# Mutating an antibody against a bacterial DUF493 protein

A lone tryptophan sits on a strand of the target, a bacterial DUF493 domain-containing protein. The site around it combines hydrophobic side chains with lysines, arginines and a neighbouring helix. All structures and binding effects described here come from computation, and none has been measured.

Target: MEHRPAIDYPCLWLYKVIGCGEEELLAAISEILGETPYTLSHSNTSRSGKYLSLNLEVMVSSEEARNSFFATLREHSAVKMVL

Starting antibody Fv: VH: QVQLQESGPGLVKPSQTLSLTCSFSGFSLSTGPFVVGWIRQPSGKGLEWLAYILSDDDLAYNPSLKSRLTISKDTSKNQVSLKITSVTAADTAVYFCARQKMNAFAYWGQGTLVTVSS VL: DIQMTQSTSSLSASVGDRVTITCRASQRIGPSMAWYQQKPGKAVKLLIYYLDSLESGVPSRFSGSGSGTDYTLTISSLQQEDFATYFCQQAQPFSVTFGQGTKLEIK

Modelled complex:
């Protein structure tokens, strides 16, 4: 009984990126993604109003690229959390 | 080497406050980044996330239970605590504490059963 | 809020079978998916974190996959010790959601 295959690359991948300042998040994402095409949208997040979440959609070329974007975003000082 | 141990009352009467404590060995709440949470499981049912607390004192609660929950930490005792007010029979469950890595709960306690009964 | 649905509550399989357990998100989610194993009377055990990363000490017959809304845990060759209940979990900003669980019975 064959089930769905492993992830086929390239594919469109979603990250949720959370931080305190929108301008700082946008700058961090632009710096990290460089020439890689992406789209952003707002997401409903923190009910305290302290944090905002951006939906970052990226065409990732490989598992390595997917994981590298996650790690680099997660380590950036403007970023509280990546999901 | 990382170990978590839940401590709770075993039996609580309806309308009272349920207090739980998670004690840690093999890591210290005072020195490293962490996320520690509470999850419960009613008999024969699934896992329900209740809350977590971060090392910088940010916290999160399950929205459906938020008005009844308080999570706190005591770094000097190396403990995280949870209180649930106004308990009913629906709060009868095994309660777990757990520590995250990479947005997943990697280290779990064995759980402590709490029964809410008159 | 995002809901995680494990539509199969119970699944029977034989030792040696390839088993696939599914979890569906109510909307598109990111890679912060995890899978857990729970045996009666035992502590909950993390199997897979960050979509497809295998936790230390977990046998390589376990694997995770998925994208968009559909996610799977696969056991490539079922062993006697794999009899358990399996839960998926997704992390959201300041929130955590578990699936309802799938009980795997050896038969």
């Amino acid at each position: 009984m064959e089930h769905r295959p492993a992830i086929d690359y390239p594919c469109l991948w979603l990250y949720k990126v959370i931080g305190c300042g929108e301008e700082e998040l946008l700058a961090a994402i632009s710096e990290i993604l460089g020439e890689t095409p992406y789209t952003l949208s707002h997401s409903n997040t923190s009910r305290s109003g302290k944090y905002l979440s951006l939906n970052l959609e990226v065409m990732v070329s490989s598992e390595e690229a997917r994981n590298s974007f996650f790690a680099t975003l997660r380590e950036h000082s403007a970023v509280k959390m990546v999901l | 080497q990382v170990q978590l141990q839940e401590s709770g009352p075993g039996l609580v009467k309806p309308s009272q406050t349920l207090s739980l404590t998670c004690s840690f060995s093999g890591f210290s709440l005072s020195t490293g980044p962490f996320v520690v949470g509470w999850i419960r499981q009613p008999s024969g049912k699934g896992l329900e996330w209740l809350a977590y607390i971060l090392s910088d004192d940010d916290l999160a609660y399950n929205p459906s239970l938020k008005s009844r929950l308080t999570i706190s930490k005591d770094t000097s005792k190396n403990q995280v605590s949870l209180k649930i007010t106004s308990v009913t029979a629906a709060d009868t469950a095994v309660y777990f504490c757990a520590r995250q890595k990479m947005n997943a709960f990697a280290y779990w306690g064995q759980g402590t059963l709490v029964t809410v009964s008159s | 809020d995002i809901q995680m649905t494990q539509s199969t509550s119970s699944l029977s399989a034989s030792v040696g079978d390839r088993v696939t357990i599914t979890c569906r998100a109510s909307q598109r989610i990111g890679p912060s998916m995890a899978w857990y194993q729970q045996k009666p009377g035992k502590a909950v055990k993390l199997l897979i974190y960050y979509l497809d990363s295998l936790e230390s000490g977990v046998p390589s017959r376990f694997s995770g996959s998925g994208s968009g809304t559909d996610y799977t845990l696969t056991i490539s060759s079922l062993q006697q010790e794999d009899f358990a209940t399996y839960f998926c979990q997704q992390a959201q900003p300041f929130s955590v959601t578990f699936g309802q669980g799938t009980k795997l019975e050896i038969k």

Numbering runs sequentially along each chain. Antibody residues are labelled heavy or light, and the reference is the best design so far.

At the start, light Pro31, Leu51 and Ser67 lie against that tryptophan, target Trp13. Heavy Asp56 and Asp58 form salt bridges with target Lys80, and heavy Asn103 hydrogen-bonds to the backbone of target Val82.

## Heavy Leu59 to Lys

Heavy Leu59, in CDR-H2, has no lasting contact with the target. Lysine here is expected to hurt binding greatly. The variant cannot be placed reliably on the target, so any reason is tentative: the positive charge may interfere with the nearby heavy-chain aspartates that pair with target lysines.

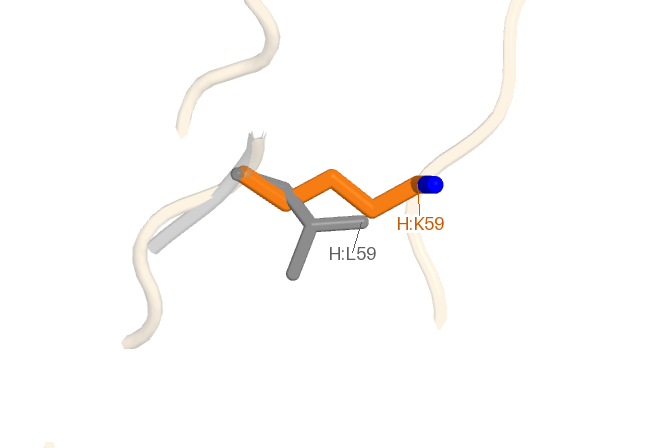
Heavy Leu59 to Lys is laid onto the reference pose, old side chain gray and new orange, with no target residue (blue in other close-ups) near enough to draw. Dashes in these pictures mark polar contacts in a single prediction; the text goes by what most predictions agree on, which may be fewer bonds.

## Light Ile29 to Asn

In CDR-L1, light Ile29 only grazes target Leu14. The mutation is expected to hurt. The antibody adopts a different pose, with the asparagine brushing target Glu63 and Arg66. Isoleucine may support the loop from within, a job poorly suited to a polar amide.

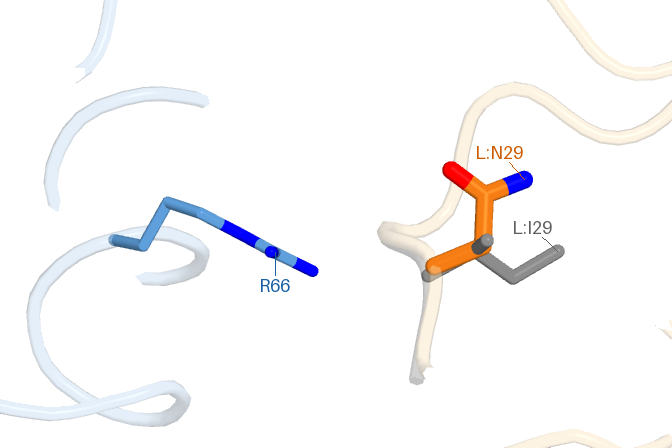
Light Ile29 to Asn is shown with target Arg66, the old binder laid onto the new pose.

## Heavy Gln100 to Glu

Heavy Gln100 lies in CDR-H3 and makes no persistent target contact. Glutamate, similar in shape but negatively charged, is expected to help, and this variant becomes the reference.

The glutamate has no steady partner in this structure either. Elsewhere, light Tyr50 now rests against target Arg66, and light Ser53 hydrogen-bonds to target Glu63. A negative charge may suit this site's many basic residues, though no direct contact establishes that here.

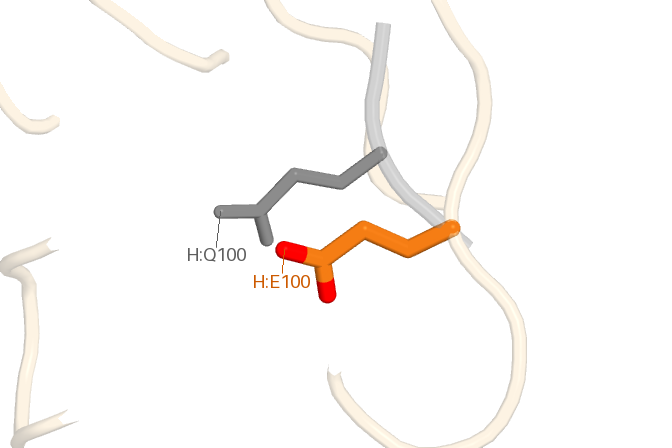
Heavy Gln100 to Glu is shown with no target residue close enough to draw.

## Heavy Phe34 to Tyr

Heavy Phe34, in CDR-H1, also lacks a stable target contact. Adding a hydroxyl to its ring is expected to help, so the mutation joins heavy Glu100 in the reference.

The tyrosine gains no regular partner, but adjacent heavy Pro33 gains a backbone hydrogen bond to target Arg74 and packing against target Glu75. The backbone of heavy Leu59 also bonds to target Arg47. The benefit appears indirect, perhaps through a change in how the loops sit.

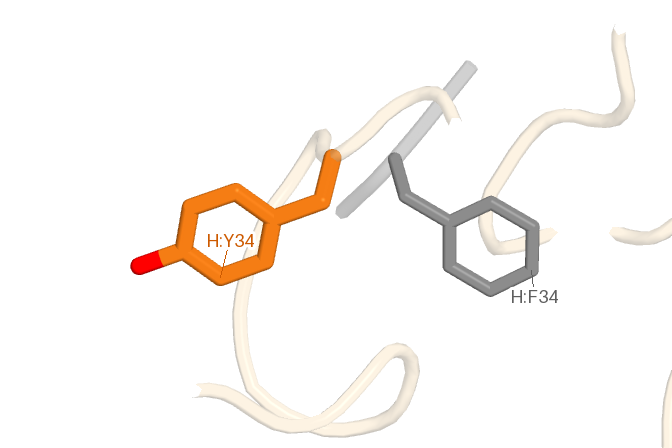
Heavy Phe34 to Tyr is shown, with the target too distant to draw.

## Light Glu55 to Gln

This mutation removes the charge from light Glu55, a CDR-L2 residue without a consistent target partner. It is expected to make little difference, and the reference stays. Glutamine likewise holds no contact, suggesting that this charge matters little to the interface.

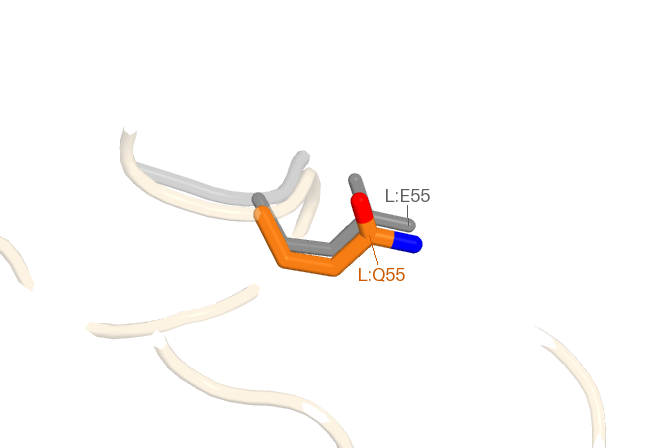
Light Glu55 to Gln is shown with no target residue in range.

## Light Phe94 to Met

In CDR-L3, light Phe94 nestles against target Arg47, Tyr51, Lys80 and Met81. Methionine is expected to hurt severely. No dependable pose emerges for the variant. Although hydrophobic, a flexible methionine probably cannot replace the broad, flat surface of the ring.

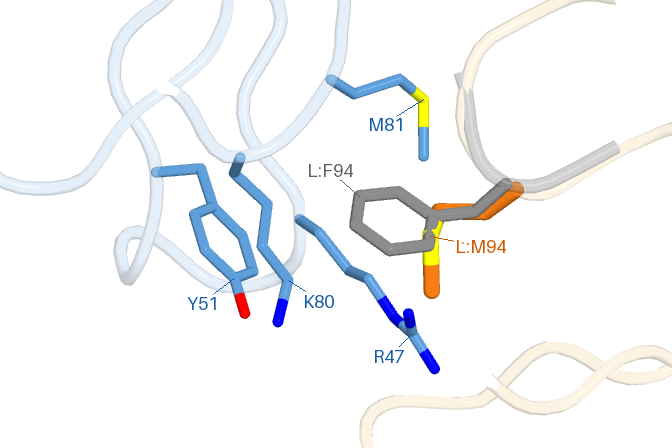
Light Phe94 to Met is laid onto the reference pose beside target Arg47, Tyr51, Lys80 and Met81.

## Light Phe94 to His

Histidine offers a different aromatic ring to the same target patch around Tyr51 and Met81. It too is expected to hurt greatly, and the binding pose is again uncertain. Aromatic character alone seems insufficient when the ring is smaller and more polar.

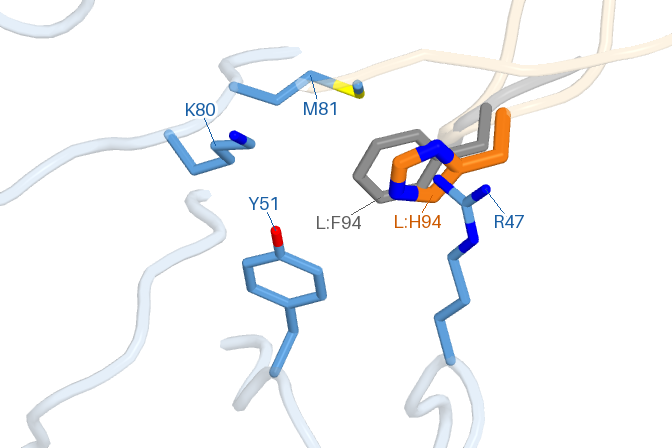
Light Phe94 to His is laid onto the reference pose with target Arg47, Tyr51, Lys80 and Met81.

## Light Phe94 to Gln

Here a polar amide replaces the light-chain ring lying against that patch. The change is expected to hurt badly. The antibody takes another pose, in which glutamine only skims target Lys16. Together, these substitutions suggest a need for a large, nonpolar ring, and the reference keeps light Phe94.

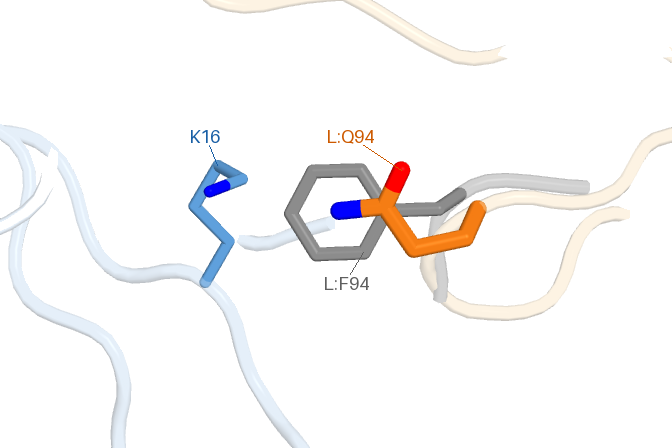
Light Phe94 to Gln is shown with target Lys16, the old binder laid onto the new pose.

## Light Tyr50 to Thr

Light Tyr50, in CDR-L2, presses against target Trp13, Arg66, Phe70 and Leu83. It also hydrogen-bonds to target Trp13 and makes a backbone hydrogen bond with target Arg66. Threonine is expected to hurt.

The short side chain scarcely reaches target Trp13 and Arg66, and heavy Pro33 loses its hold on target Arg74 and Glu75. New packing elsewhere, including light Ser32 against target Leu83, apparently cannot make up for the missing ring.

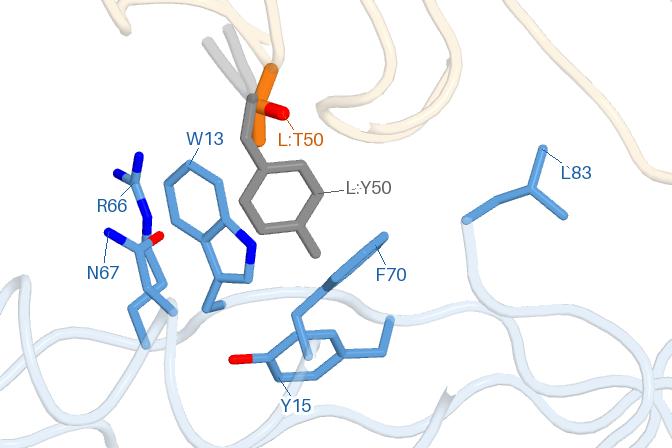
Light Tyr50 to Thr is shown among target Trp13, Tyr15, Arg66, Asn67, Phe70 and Leu83.

## Light Tyr50 to Val

Valine puts a small nonpolar group where light Tyr50 spans target Trp13 and the helix bearing Arg66 and Phe70. This is expected to hurt sharply. Only glancing contacts with target Trp13 and Arg66 remain, and heavy Pro33 stops packing against target Arg74.

Both replacements probably lack the reach to bridge strand and helix. The contacts do not explain why valine fares worse, and light Tyr50 stays.

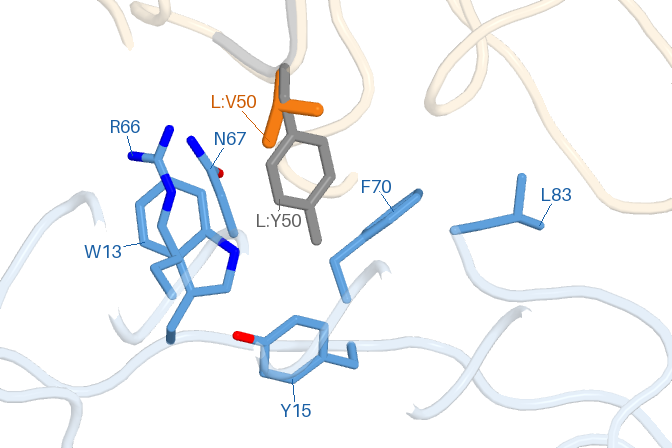
Light Tyr50 to Val is shown with target Trp13, Tyr15, Arg66, Asn67, Phe70 and Leu83.

## Light Ser53 to Trp

From CDR-L2, light Ser53 hydrogen-bonds to target Glu63, Arg66 and Asn67 on the helix. Tryptophan in its place is expected to hurt greatly. The new ring leans on target Asn67 but keeps none of those bonds, while heavy Pro33 loses target Arg74 and Glu75. Bulk in this polar spot may disturb the fit well beyond the mutation.

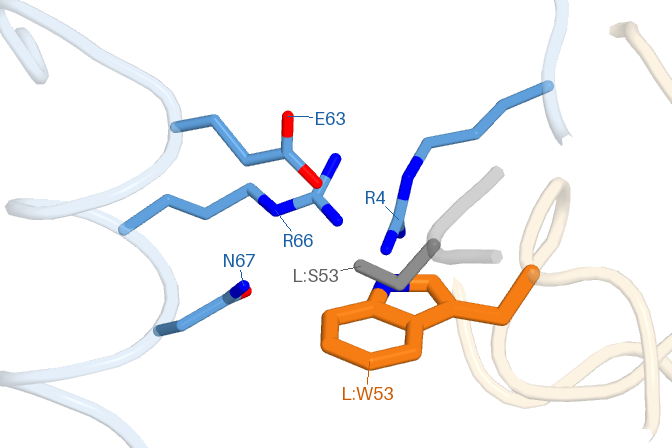
Light Ser53 to Trp is shown with target Arg4, Glu63, Arg66 and Asn67.

## Heavy Met102 to Tyr

Heavy Met102, in CDR-H3, lies against target Asn67 and Phe70. Tyrosine is expected neither to help nor to hurt appreciably, so methionine stays. The ring keeps both contacts and adds a hydrogen bond to the backbone of target Asn67. That bond may simply repay the cost of taking polar groups out of water.

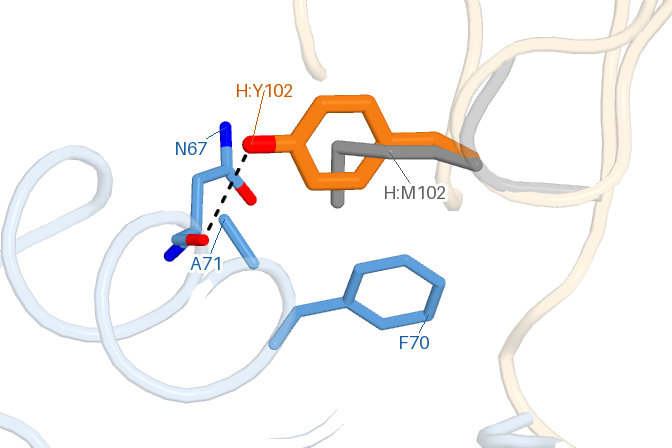
Heavy Met102 to Tyr is shown beside target Asn67, Phe70 and Ala71.

## Light Ser53 to Tyr

Light Ser53 bonds to target Glu63, Arg66 and Asn67, and tyrosine carries its hydroxyl much farther out. The mutation is expected to hurt, and serine is retained.

The ring packs against the same residues but hydrogen-bonds only to target Asn67. The pose shifts, and heavy Pro33 again loses target Arg74 and Glu75. As with tryptophan, a large side chain seems to prevent the close polar fit that serine allows.

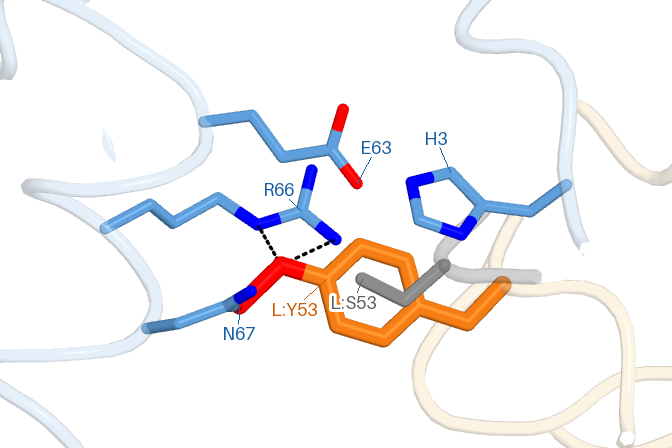
Light Ser53 to Tyr is shown with target His3, Glu63, Arg66 and Asn67.

## Heavy Pro33 to Lys

In CDR-H1, heavy Pro33 rests on target Arg74 and Glu75 and makes a backbone hydrogen bond to the arginine. Lysine is expected to help greatly, and the variant becomes the reference.

The backbone bond and the packing against target Glu75 persist, and lysine adds hydrogen bonds to the backbone of target Arg74, His76 and Val79. Carbonyl oxygens are typically exposed where a helix ends, so a long, positively charged side chain probably suits this spot. Elsewhere, light Arg18 gains target His3 and light Pro93 gains target Lys16. Heavy Asp58 loses a salt bridge with target Arg47, and light Phe94 loses its packing against target Lys80.

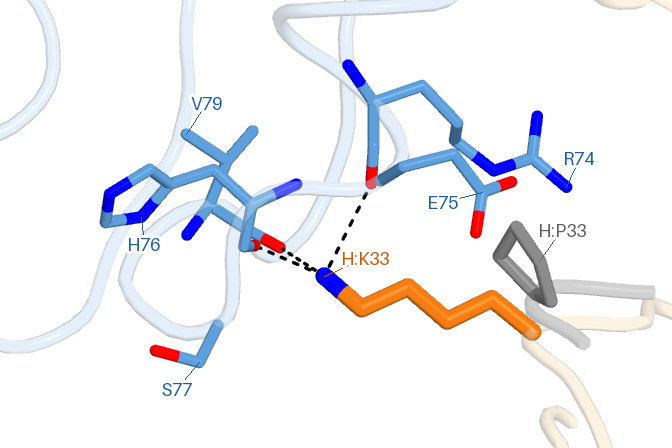
Heavy Pro33 to Lys is shown with target Arg74, Glu75, His76, Ser77 and Val79.

## Heavy Glu100 to Asp

In the current reference, heavy Glu100 of CDR-H3 forms a salt bridge with target Arg74. Shortening it is expected to leave binding about the same, and glutamate stays. Aspartate preserves the bridge, which suggests that charge matters more here than exact length.

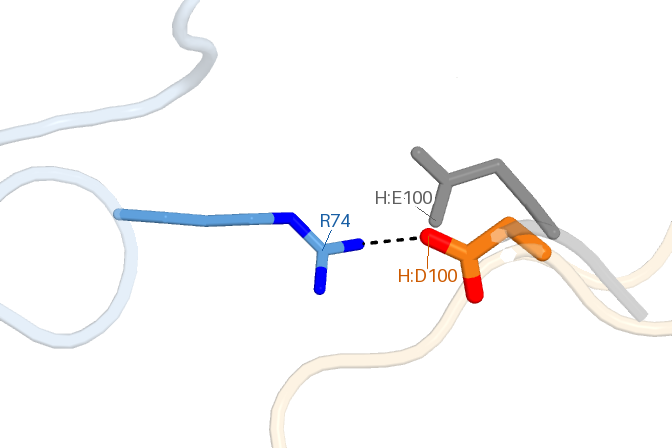
Heavy Glu100 to Asp is shown beside target Arg74.

## Light Ala91 to Leu

Light Ala91, in CDR-L3, makes faint contact with target Leu83. Little change is expected from leucine, and it is not carried forward. It only brushes target Met81 and Leu83, while packing is lost between heavy Asn103 and target Leu83 and between light Pro93 and target Lys16. The extra bulk seems to bring no tighter fit.

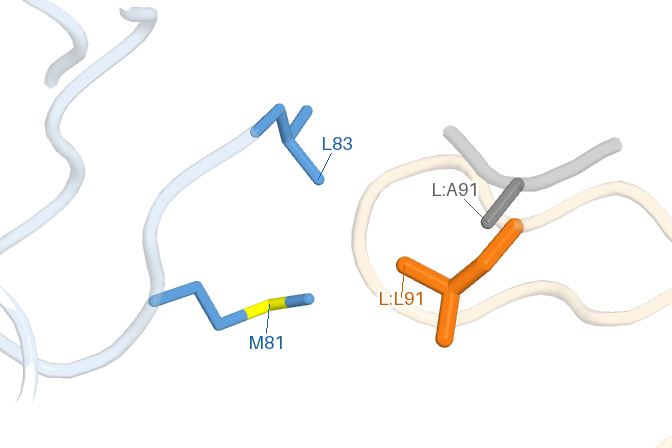
Light Ala91 to Leu is shown with target Met81 and Leu83.

## The resulting design

The best design overall carries heavy Gln100 to Glu, heavy Phe34 to Tyr and heavy Pro33 to Lys. It is predicted to bind far better than the start, with a confidently modelled interface.

Final sequence: VH: QVQLQESGPGLVKPSQTLSLTCSFSGFSLSTGKYVVGWIRQPSGKGLEWLAYILSDDDLAYNPSLKSRLTISKDTSKNQVSLKITSVTAADTAVYFCAREKMNAFAYWGQGTLVTVSS VL: DIQMTQSTSSLSASVGDRVTITCRASQRIGPSMAWYQQKPGKAVKLLIYYLDSLESGVPSRFSGSGSGTDYTLTISSLQQEDFATYFCQQAQPFSVTFGQGTKLEIK

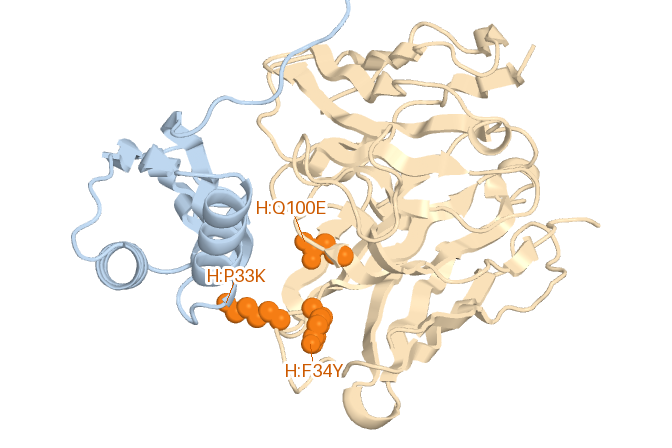
The whole final complex is shown with the target pale blue, the binder pale orange and the side chains that differ from the start as orange spheres.

## What this target wants from a binder

On the light chain, the predictions favor large aromatic anchors: Tyr50 between target Trp13 and the helix, and Phe94 against target Arg47, Tyr51 and Met81. They also favor a small hydrogen-bonding residue at light position 53, facing target Glu63, Arg66 and Asn67.

On the heavy chain, they favor lysine at position 33 to reach the target backbone at the helix end, either acid at 100 to pair with target Arg74, and tyrosine at 34, apparently as indirect support. Methionine and tyrosine serve about equally at heavy position 102. Heavy Asp56, Asp58 and Asn103 also contact the target, although no variant tests their contribution.

The predictions argue against shrinking either aromatic anchor or putting a bulky ring at light position 53. They also disfavor lysine at heavy position 59 and asparagine at light position 29, so a hydrophobic side chain with little target contact is not necessarily free to change.